Design review of a minibinder for a methyltransferase DNA-binding domain

The site on this target mixes charged side chains with exposed aromatic rings, spread over helices and loops. A binder has to cover that uneven surface while compensating the polar groups for the water they lose. The target is a bacterial protein containing a methylated-DNA-[protein]-cysteine S-methyltransferase DNA-binding domain, and the binder is a helical miniprotein of 93 residues.

Target sequence: MSRDDDCVLILAVVRRIPRGRVATYGQVAAQAGFPKRPRLAGYALSHLPTGHDLPWHRVINAQGRPSFDPEGPAYRQQLQRLADEGVPNVDGRIDLARYRWQPQSSAPVLD

Starting binder: SKPKEFFSILKRLAKLYEKGDSEEDEEEIGKLEEEFDEVAEELSEKDKKRVKKIARIGEDNKEEFNKLLNNLGVEIESDKMAETLLSIFRGFN

The predicted pose of the binder on its target:
């Protein structure tokens, strides 16, 4: 299976993350069939084509933060987009216990 | 040393990500990422802070990032390679 095919699977998982929820790089990779490959998820998100509409902002690191420079524009943009979706942060940290995407929840929840 | 091993593995990963696209290459990447995580976890706190600083530099100043990695033995041959390396640093978190 080629790297491009692996990235397609990763990005398909990213597209499924609901508004108002987040997932970690490791979670995205595992759900795409690549457990223990969080860097493959990072790779896929770094090579997105221009004009994509994928919710990249919903993917964060295992500490609950954007993976960008805290003083950089990408970091601020990601946190702002999450805040617009009702996902707050405290000093850049998102509460994963509350906001992590749970695709096999016991009851469906519609946003 | 652990920092030397870290950058050696990083160089190999970047090359495989850029040129590899066979099942054998992906299997090698998987094994190498596992080794990379072990070496990264065993870095001193001082060296872990240095790695995060390098990642921050890469977000804002690609010229400085490229110079820094080249001086550490990770030869960057293209902008695409630099982006791949930065994505690997983000995945370190």
């Amino acid at each position: 299976m080629s790297r491009d095919d692996d990235c397609v699977l990763i990005l398909a998982v990213v597209r499924r993350i609901p508004r108002g929820r987040v997932a970690t790089y490791g979670q995205v990779a595992a759900q795409a069939g690549f457990p223990k490959r969080p860097r493959l998820a990072g790779y896929a998100l770094s090579h997105l084509p221009t004009g994509h509409d994928l919710p990249w902002h919903r993917v964060i690191n295992a500490q609950g933060r954007p993976s960008f420079d805290p003083e950089g524009p990408a970091y601020r943009q990601q946190l702002q987009r999450l805040a617009d979706e009702g996902v707050p942060n405290v000093d850049g940290r998102i509460d994963l216990a509350r906001y992590r995407w749970q695709p096999q929840s016991s009851a469906p929840v519609l946003d | 040393s652990k920092p030397k091993e870290f950058f050696s593995i990083l160089k190999r990963l970047a090359k495989l990500y850029e040129k590899g696209d066979s099942e054998e290459d992906e299997e090698e990447i998987g094994k190498l990422e596992e080794e990379f995580d072990e070496v990264a976890e065993e870095l001193s706190e001082k060296d872990k802070k240095r790695v995060k600083k390098i990642a921050r530099i890469g977000e804002d100043n690609k010229e400085e990032f490229n110079k820094l990695l080249n001086n550490l033995g990770v030869e960057i041959e293209s902008d695409k390679m630099a982006e791949t390396l930065l994505s690997i640093f983000r995945g370190f978190n």

All structures and binding effects described here are computed, not measured. Each variant adds a mutation to the reference, meaning the best design so far, and is compared with it. Mutations are always in the binder.

1. G20W puts a large ring on a loop glycine, whose contacts are unknown because the starting design cannot be placed reliably on the target. Predicted binding deteriorates. The variant has no dependable placement either, so contacts cannot explain the result.

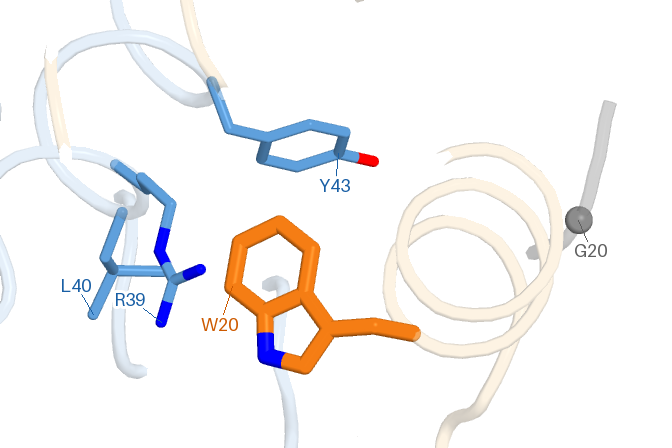
G20W near target R39, L40 and Y43, with the old binder overlaid on the new pose, the old side chain in gray, the new one in orange and target residues in blue. The close-ups each come from a single predicted structure, whose polar contacts are dashed; some don't hold up in repeat predictions, and the text doesn't count them.

2. E33R reverses a charge in helix 2, again with no trustworthy picture of the original contacts. There is reason to expect weaker binding. The pose stays uncertain, though an added positive charge may be unwelcome at a site rich in arginine.

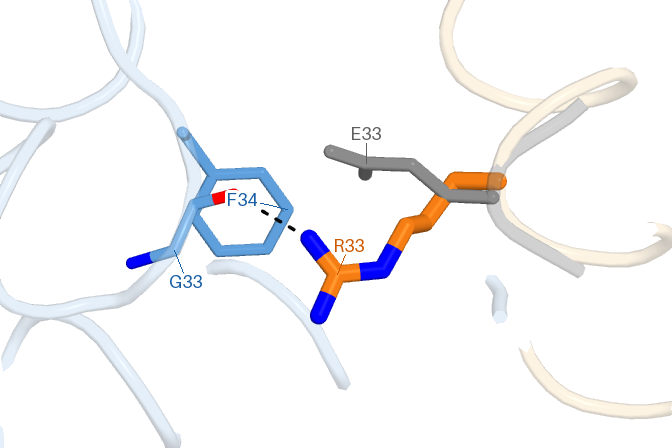
E33R near target G33 and F34, with the old binder overlaid on the new pose.

3. S87G removes the side chain of a helix 5 serine whose partners are likewise unknown. Of the two designs, the variant is the better predicted binder, and it becomes the reference. A credible pose now appears, with G87 in light contact with target R39, G42, Y43 and S46. The likely gain is room: even a serine may keep helix 5 from settling against this target helix.

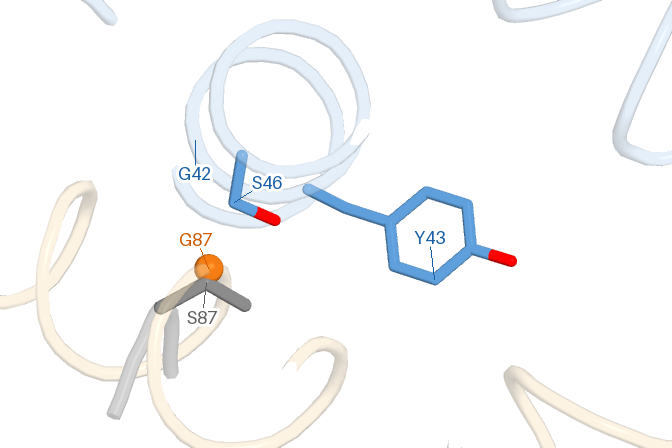
S87G beside target G42, Y43 and S46.

4. E33D shortens a glutamate that forms salt bridges with target R37 and R39 and lies against the latter. With this mutation, the binder is expected to bind worse. D33 keeps those interactions and adds a hydrogen bond from its backbone to target R39, so the contacts do not account for the loss. Perhaps the shorter side chain reaches the arginines with poorer geometry.

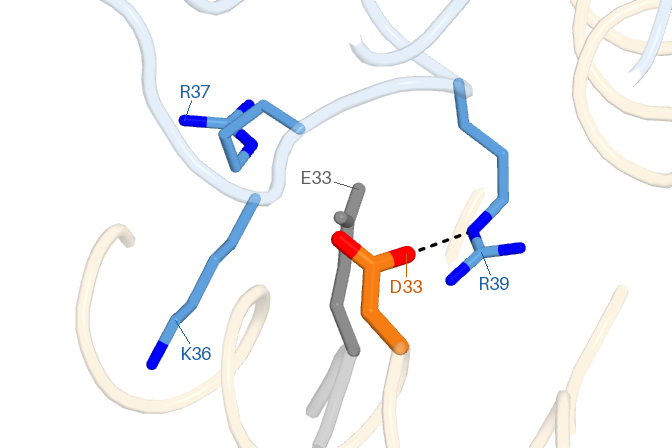
E33D with target K36, R37 and R39.

5. E26Y replaces a helix 2 glutamate that pairs with target R3 and R37 but also sits near the like charge of target D6. The mutation hurts predicted binding. Y26 hydrogen-bonds to target R3 and D6, while the salt bridges disappear and binder R90 loses its hydrogen bond to the backbone of target L45. Pairing with the arginines seems to be worth more than relieving the repulsion.

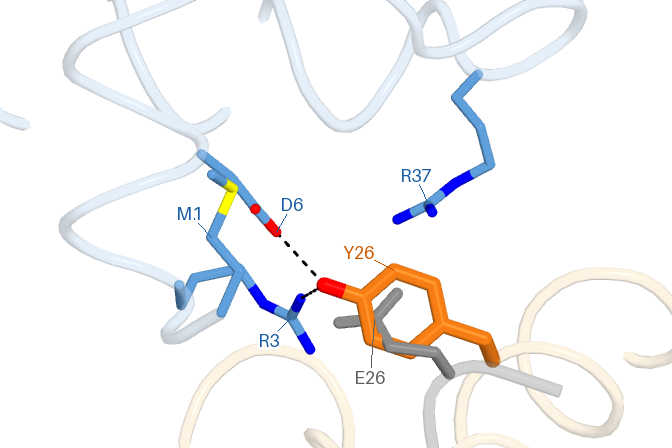
E26Y among target M1, R3, D6 and R37.

6. D21N neutralizes a loop aspartate that only grazes target M1 and S2. Computed binding remains comparable, and the reference is kept. N21 rests against both residues and hydrogen-bonds to target D6 and the backbone of target S2, but the backbone of binder L16 lets go of target R3. These changes may cancel.

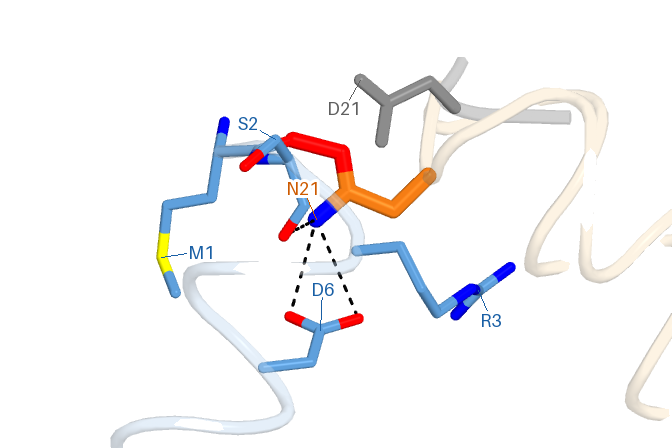
D21N with target M1, S2, R3 and D6.

7. K52H changes a helix 3 lysine in marginal contact with target Q63. Binding is expected to be neither stronger nor weaker, and K52 stays. H52 merely brushes target S67, F68 and D69, which suggests a peripheral position. Backbone hydrogen bonds from binder L16 to target R3 and from binder E83 to target S46 vanish at no evident net cost.

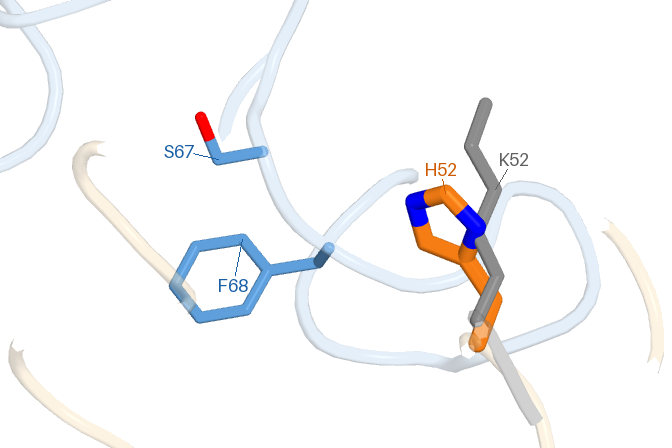
K52H near target S67 and F68, with the old binder overlaid on the new pose.

8. G20D adds an acidic side chain to the loop glycine, whose backbone hydrogen-bonds to target R3. Of the two, the reference is predicted to bind better. D20 loses that bond and only skims target S2. Binder I29 gains contact with target R37 and binder E59 bonds to the backbone of target D69, but binder R90 parts from target Y25 and L45. Glycine may permit a loop shape that aspartate adopts less easily.

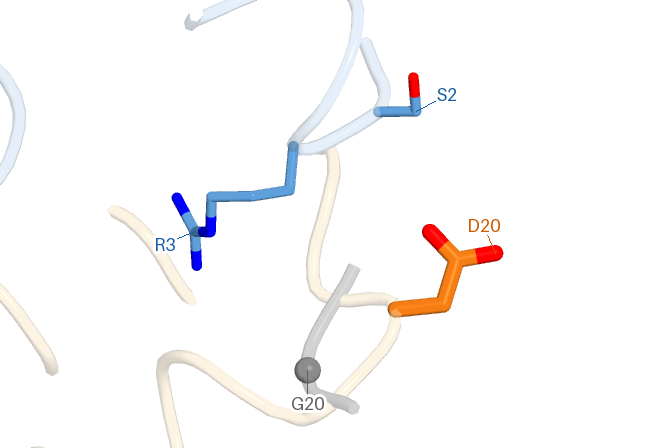
G20D beside target S2 and R3.

9. D37Q substitutes a longer, neutral amide for a helix 2 aspartate that forms a salt bridge with target R39. If it is made, the binder is predicted to bind worse. Q37 hardly reaches the arginine. Binder T84 gains packing and a hydrogen bond with target H47, while binder L16, E83 and R90 lose contacts with target R3, S46 and Y25, respectively. The missing charge pair is the simplest explanation.

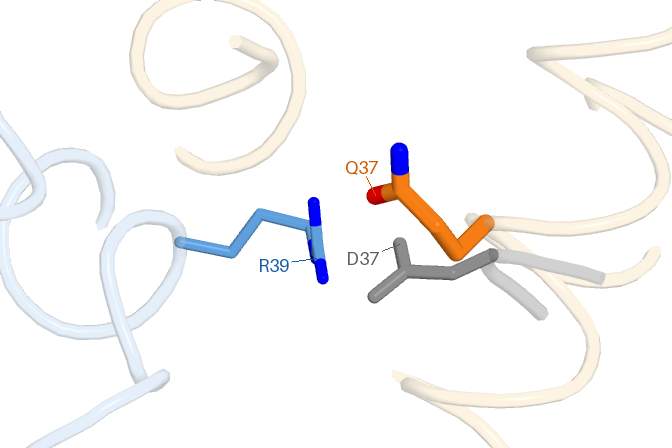
D37Q with target R39.

10. E33N both shortens and neutralizes the glutamate paired with target R37 and R39. Modelled binding deteriorates sharply. The variant can no longer be placed with confidence. Taken with the arginine and aspartate variants, this suggests that position 33 needs both the negative charge and the reach of glutamate.

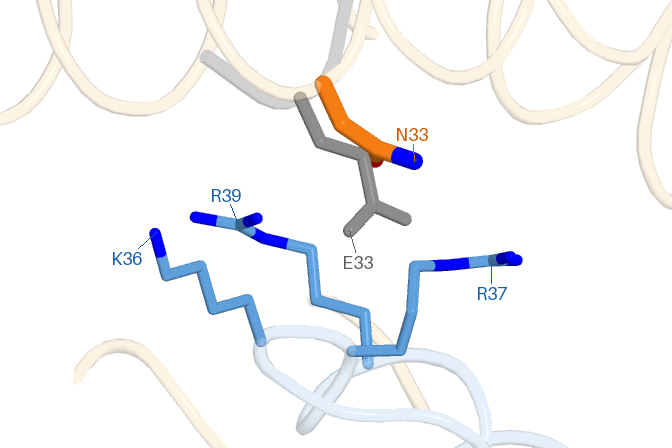
E33N near target K36, R37 and R39, with the variant overlaid on the earlier design's pose.

11. D37N removes the charge from the aspartate paired with target R39 while nearly preserving its shape. There is reason to expect weaker binding. No reliable pose is available to inspect, but amides of both lengths now fall short, which points to charge as the useful property of D37.

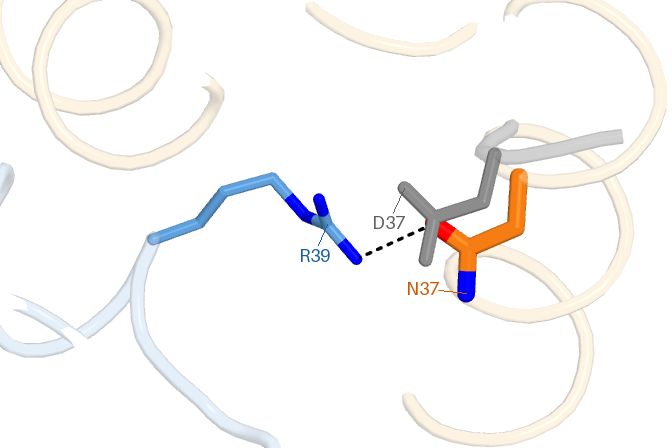
D37N with target R39.

12. L16F enlarges a helix 1 leucine whose backbone hydrogen-bonds to target R3. The prediction favors the reference over the variant. F16 keeps that bond, yet binder G20 loses its own bond to target R3, and binder E26 loses its salt bridges with target R3 and R37. The bulkier ring probably shifts the neighboring loop and the start of helix 2.

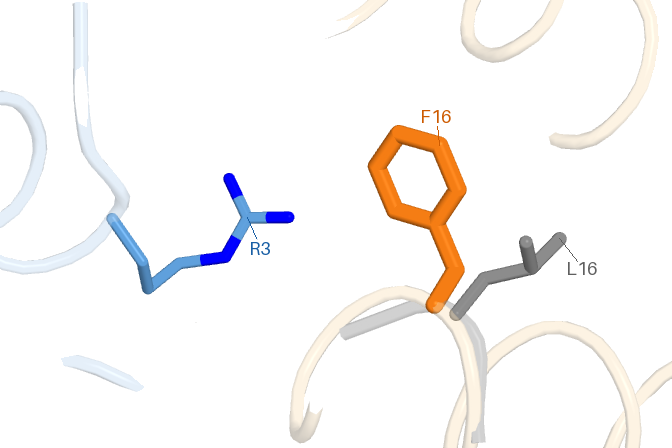
L16F beside target R3.

13. E59Q neutralizes a helix 3 glutamate that lies against target F68. With this mutation, the binder is expected to bind better, and S87G/E59Q becomes the reference. Q59 still rests on the ring. Elsewhere, the backbones of binder G87 and target Y43 form a hydrogen bond, and binder E83 loses its backbone bond to target S46. A neutral amide may be easier to accommodate beside an aromatic ring and the acidic target D69.

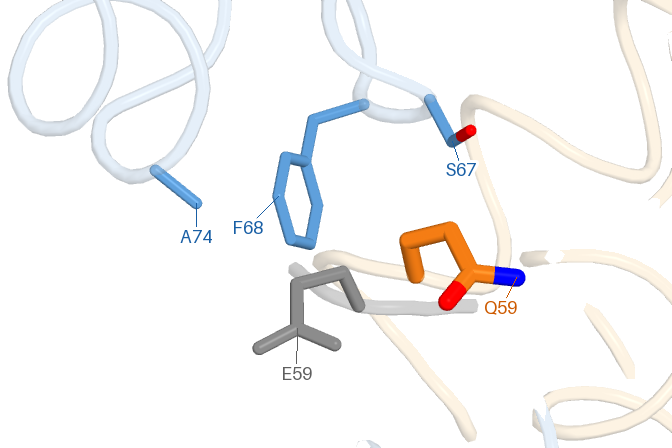
E59Q with target S67, F68 and A74.

14. G20D is now made in the S87G/E59Q background, where the glycine backbone still bonds to target R3. It hurts predicted binding badly. This time the variant has no credible pose. The penalty appears in both backgrounds, consistent with a loop that depends on glycine.

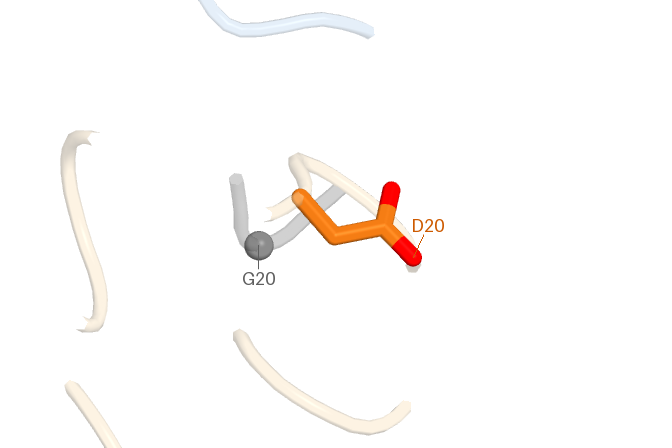
G20D, with the variant overlaid on the earlier design's pose.

15. F36H places a smaller, polar ring at a helix 2 position where phenylalanine lies against target R39. Predicted binding improves greatly, and the mutation joins the reference. H36 retains the packing and adds a hydrogen bond to that arginine, a combination that plausibly explains the gain. The wider interface also adjusts: binder E18 hydrogen-bonds to target H47, and binder I88 and R90 settle against target Y43 and S67, respectively. In exchange, binder E33 gives up its salt bridge with target R39, binder R56 its contact with target F68, and binder G87 its backbone bond with target Y43.

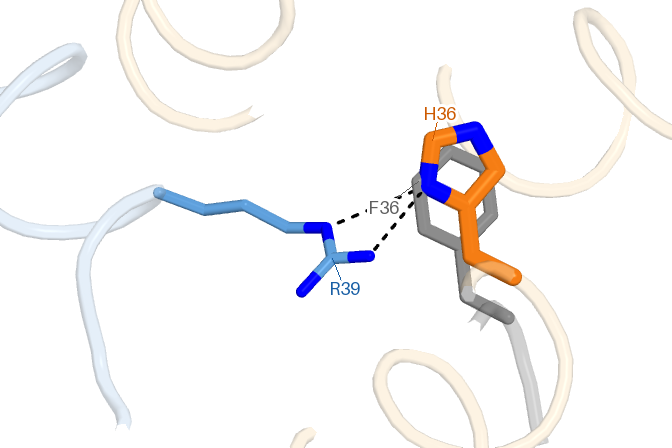
F36H with target R39.

16. E18K reverses the charge of the helix 1 glutamate that hydrogen-bonds to target H47. Binding is expected to be about as strong as before, so E18 is retained. K18 leans on target Y43 instead. Either this contact makes up for the hydrogen bond or neither contributes much.

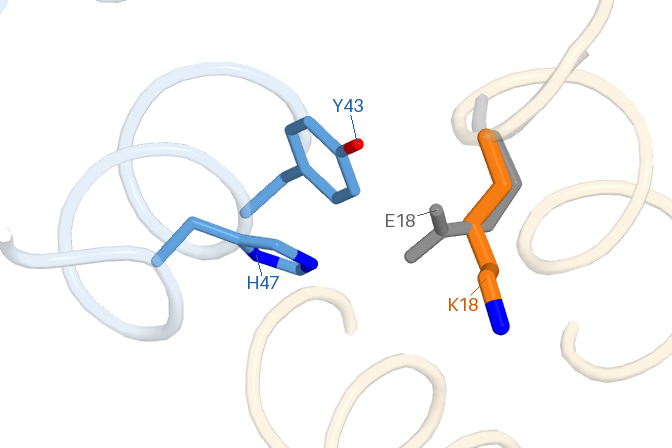
E18K near target Y43 and H47.

17. Q59K introduces a positive charge where glutamine rests on target F68. Neither design is clearly the better predicted binder, and Q59 stays. K59 lies against target F68 and A74, binder R56 regains target F68, and binder I88 loses target Y43. Since lysine matches glutamine and glutamine beats glutamate, the preference here may be for a long side chain without negative charge.

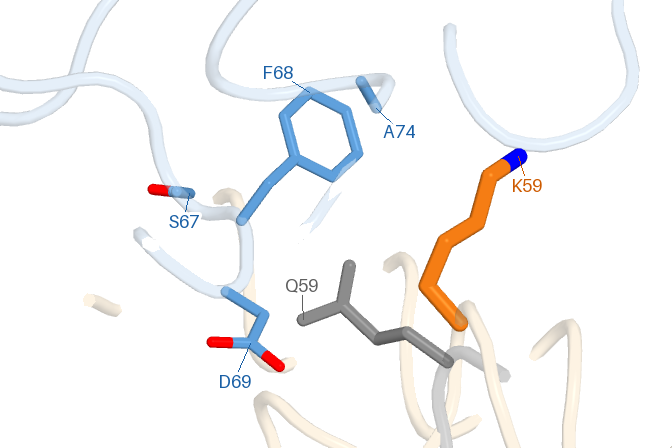
Q59K with target S67, F68, D69 and A74.

18. G20L puts a hydrophobic side chain on the glycine that bonds through its backbone to target R3. If it is made, the binder is predicted to bind far worse. Its position on the target becomes uncertain. Aromatic, acidic and aliphatic replacements all lose to glycine, suggesting a need for backbone freedom or simply for space.

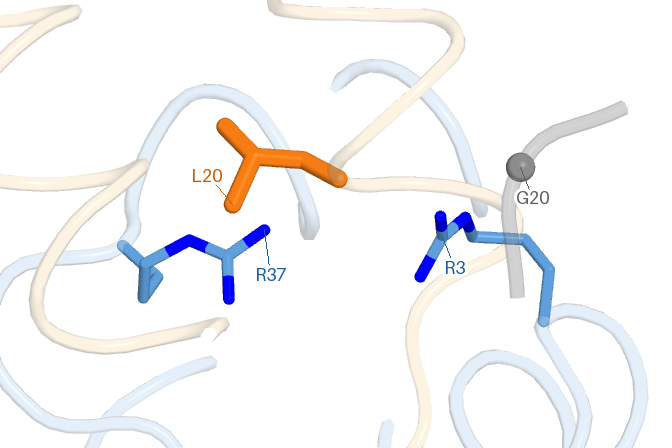
G20L near target R3 and R37, with the variant overlaid on the earlier design's pose.

19. E18V swaps the glutamate bonded to target H47 for a short, nonpolar residue. It leaves predicted binding essentially unchanged and is not carried forward. V18 makes only glancing contact with target Y43. With glutamate, lysine and valine performing alike, the bond to target H47 appears dispensable.

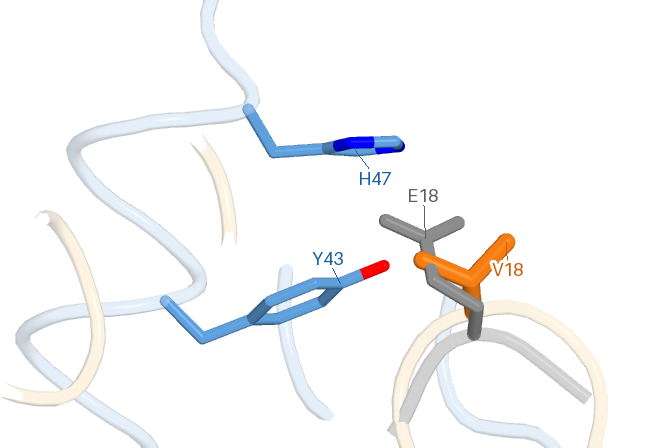
E18V near target Y43 and H47.

The best design overall is F36H/E59Q/S87G. It has a confidently modelled interface and is predicted to bind far better than the start.

Final binder: SKPKEFFSILKRLAKLYEKGDSEEDEEEIGKLEEEHDEVAEELSEKDKKRVKKIARIGQDNKEEFNKLLNNLGVEIESDKMAETLLGIFRGFN

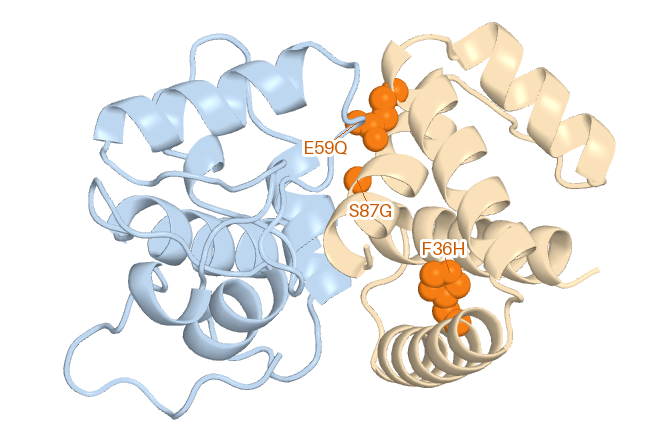
The whole final complex, with the target in pale blue, the binder in pale orange and the side chains that differ from the start (F36H/E59Q/S87G) as orange spheres.

The predictions favor a binder organized around target R3, R37 and R39. Binder helix 2 supplies the matching acids: E26 for target R3 and R37, E33 for target R37, and D37 for target R39. Every tested removal of these charges is unfavorable, as is shortening E33. At binder position 36, histidine is strongly preferred to phenylalanine, probably because it both packs against target R39 and hydrogen-bonds to it.

The predictions also favor glycine at binder position 87, facing the helix that carries target Y43, and at position 20, where the loop backbone meets target R3. Side chains at 20 and a bulky ring at 16 are best avoided. Against target F68, binder position 59 does better with glutamine or lysine than with glutamate, while positions 18, 21 and 52 tolerate the substitutions tried. In the final model, binder Y17, T84, I88 and F92 together cover target R39, L40, Y43 and H47, and binder R56, R90 and N93 engage the target loop from S67 to D69. No variant tests these residues, so the case for keeping them rests on their modelled contacts alone.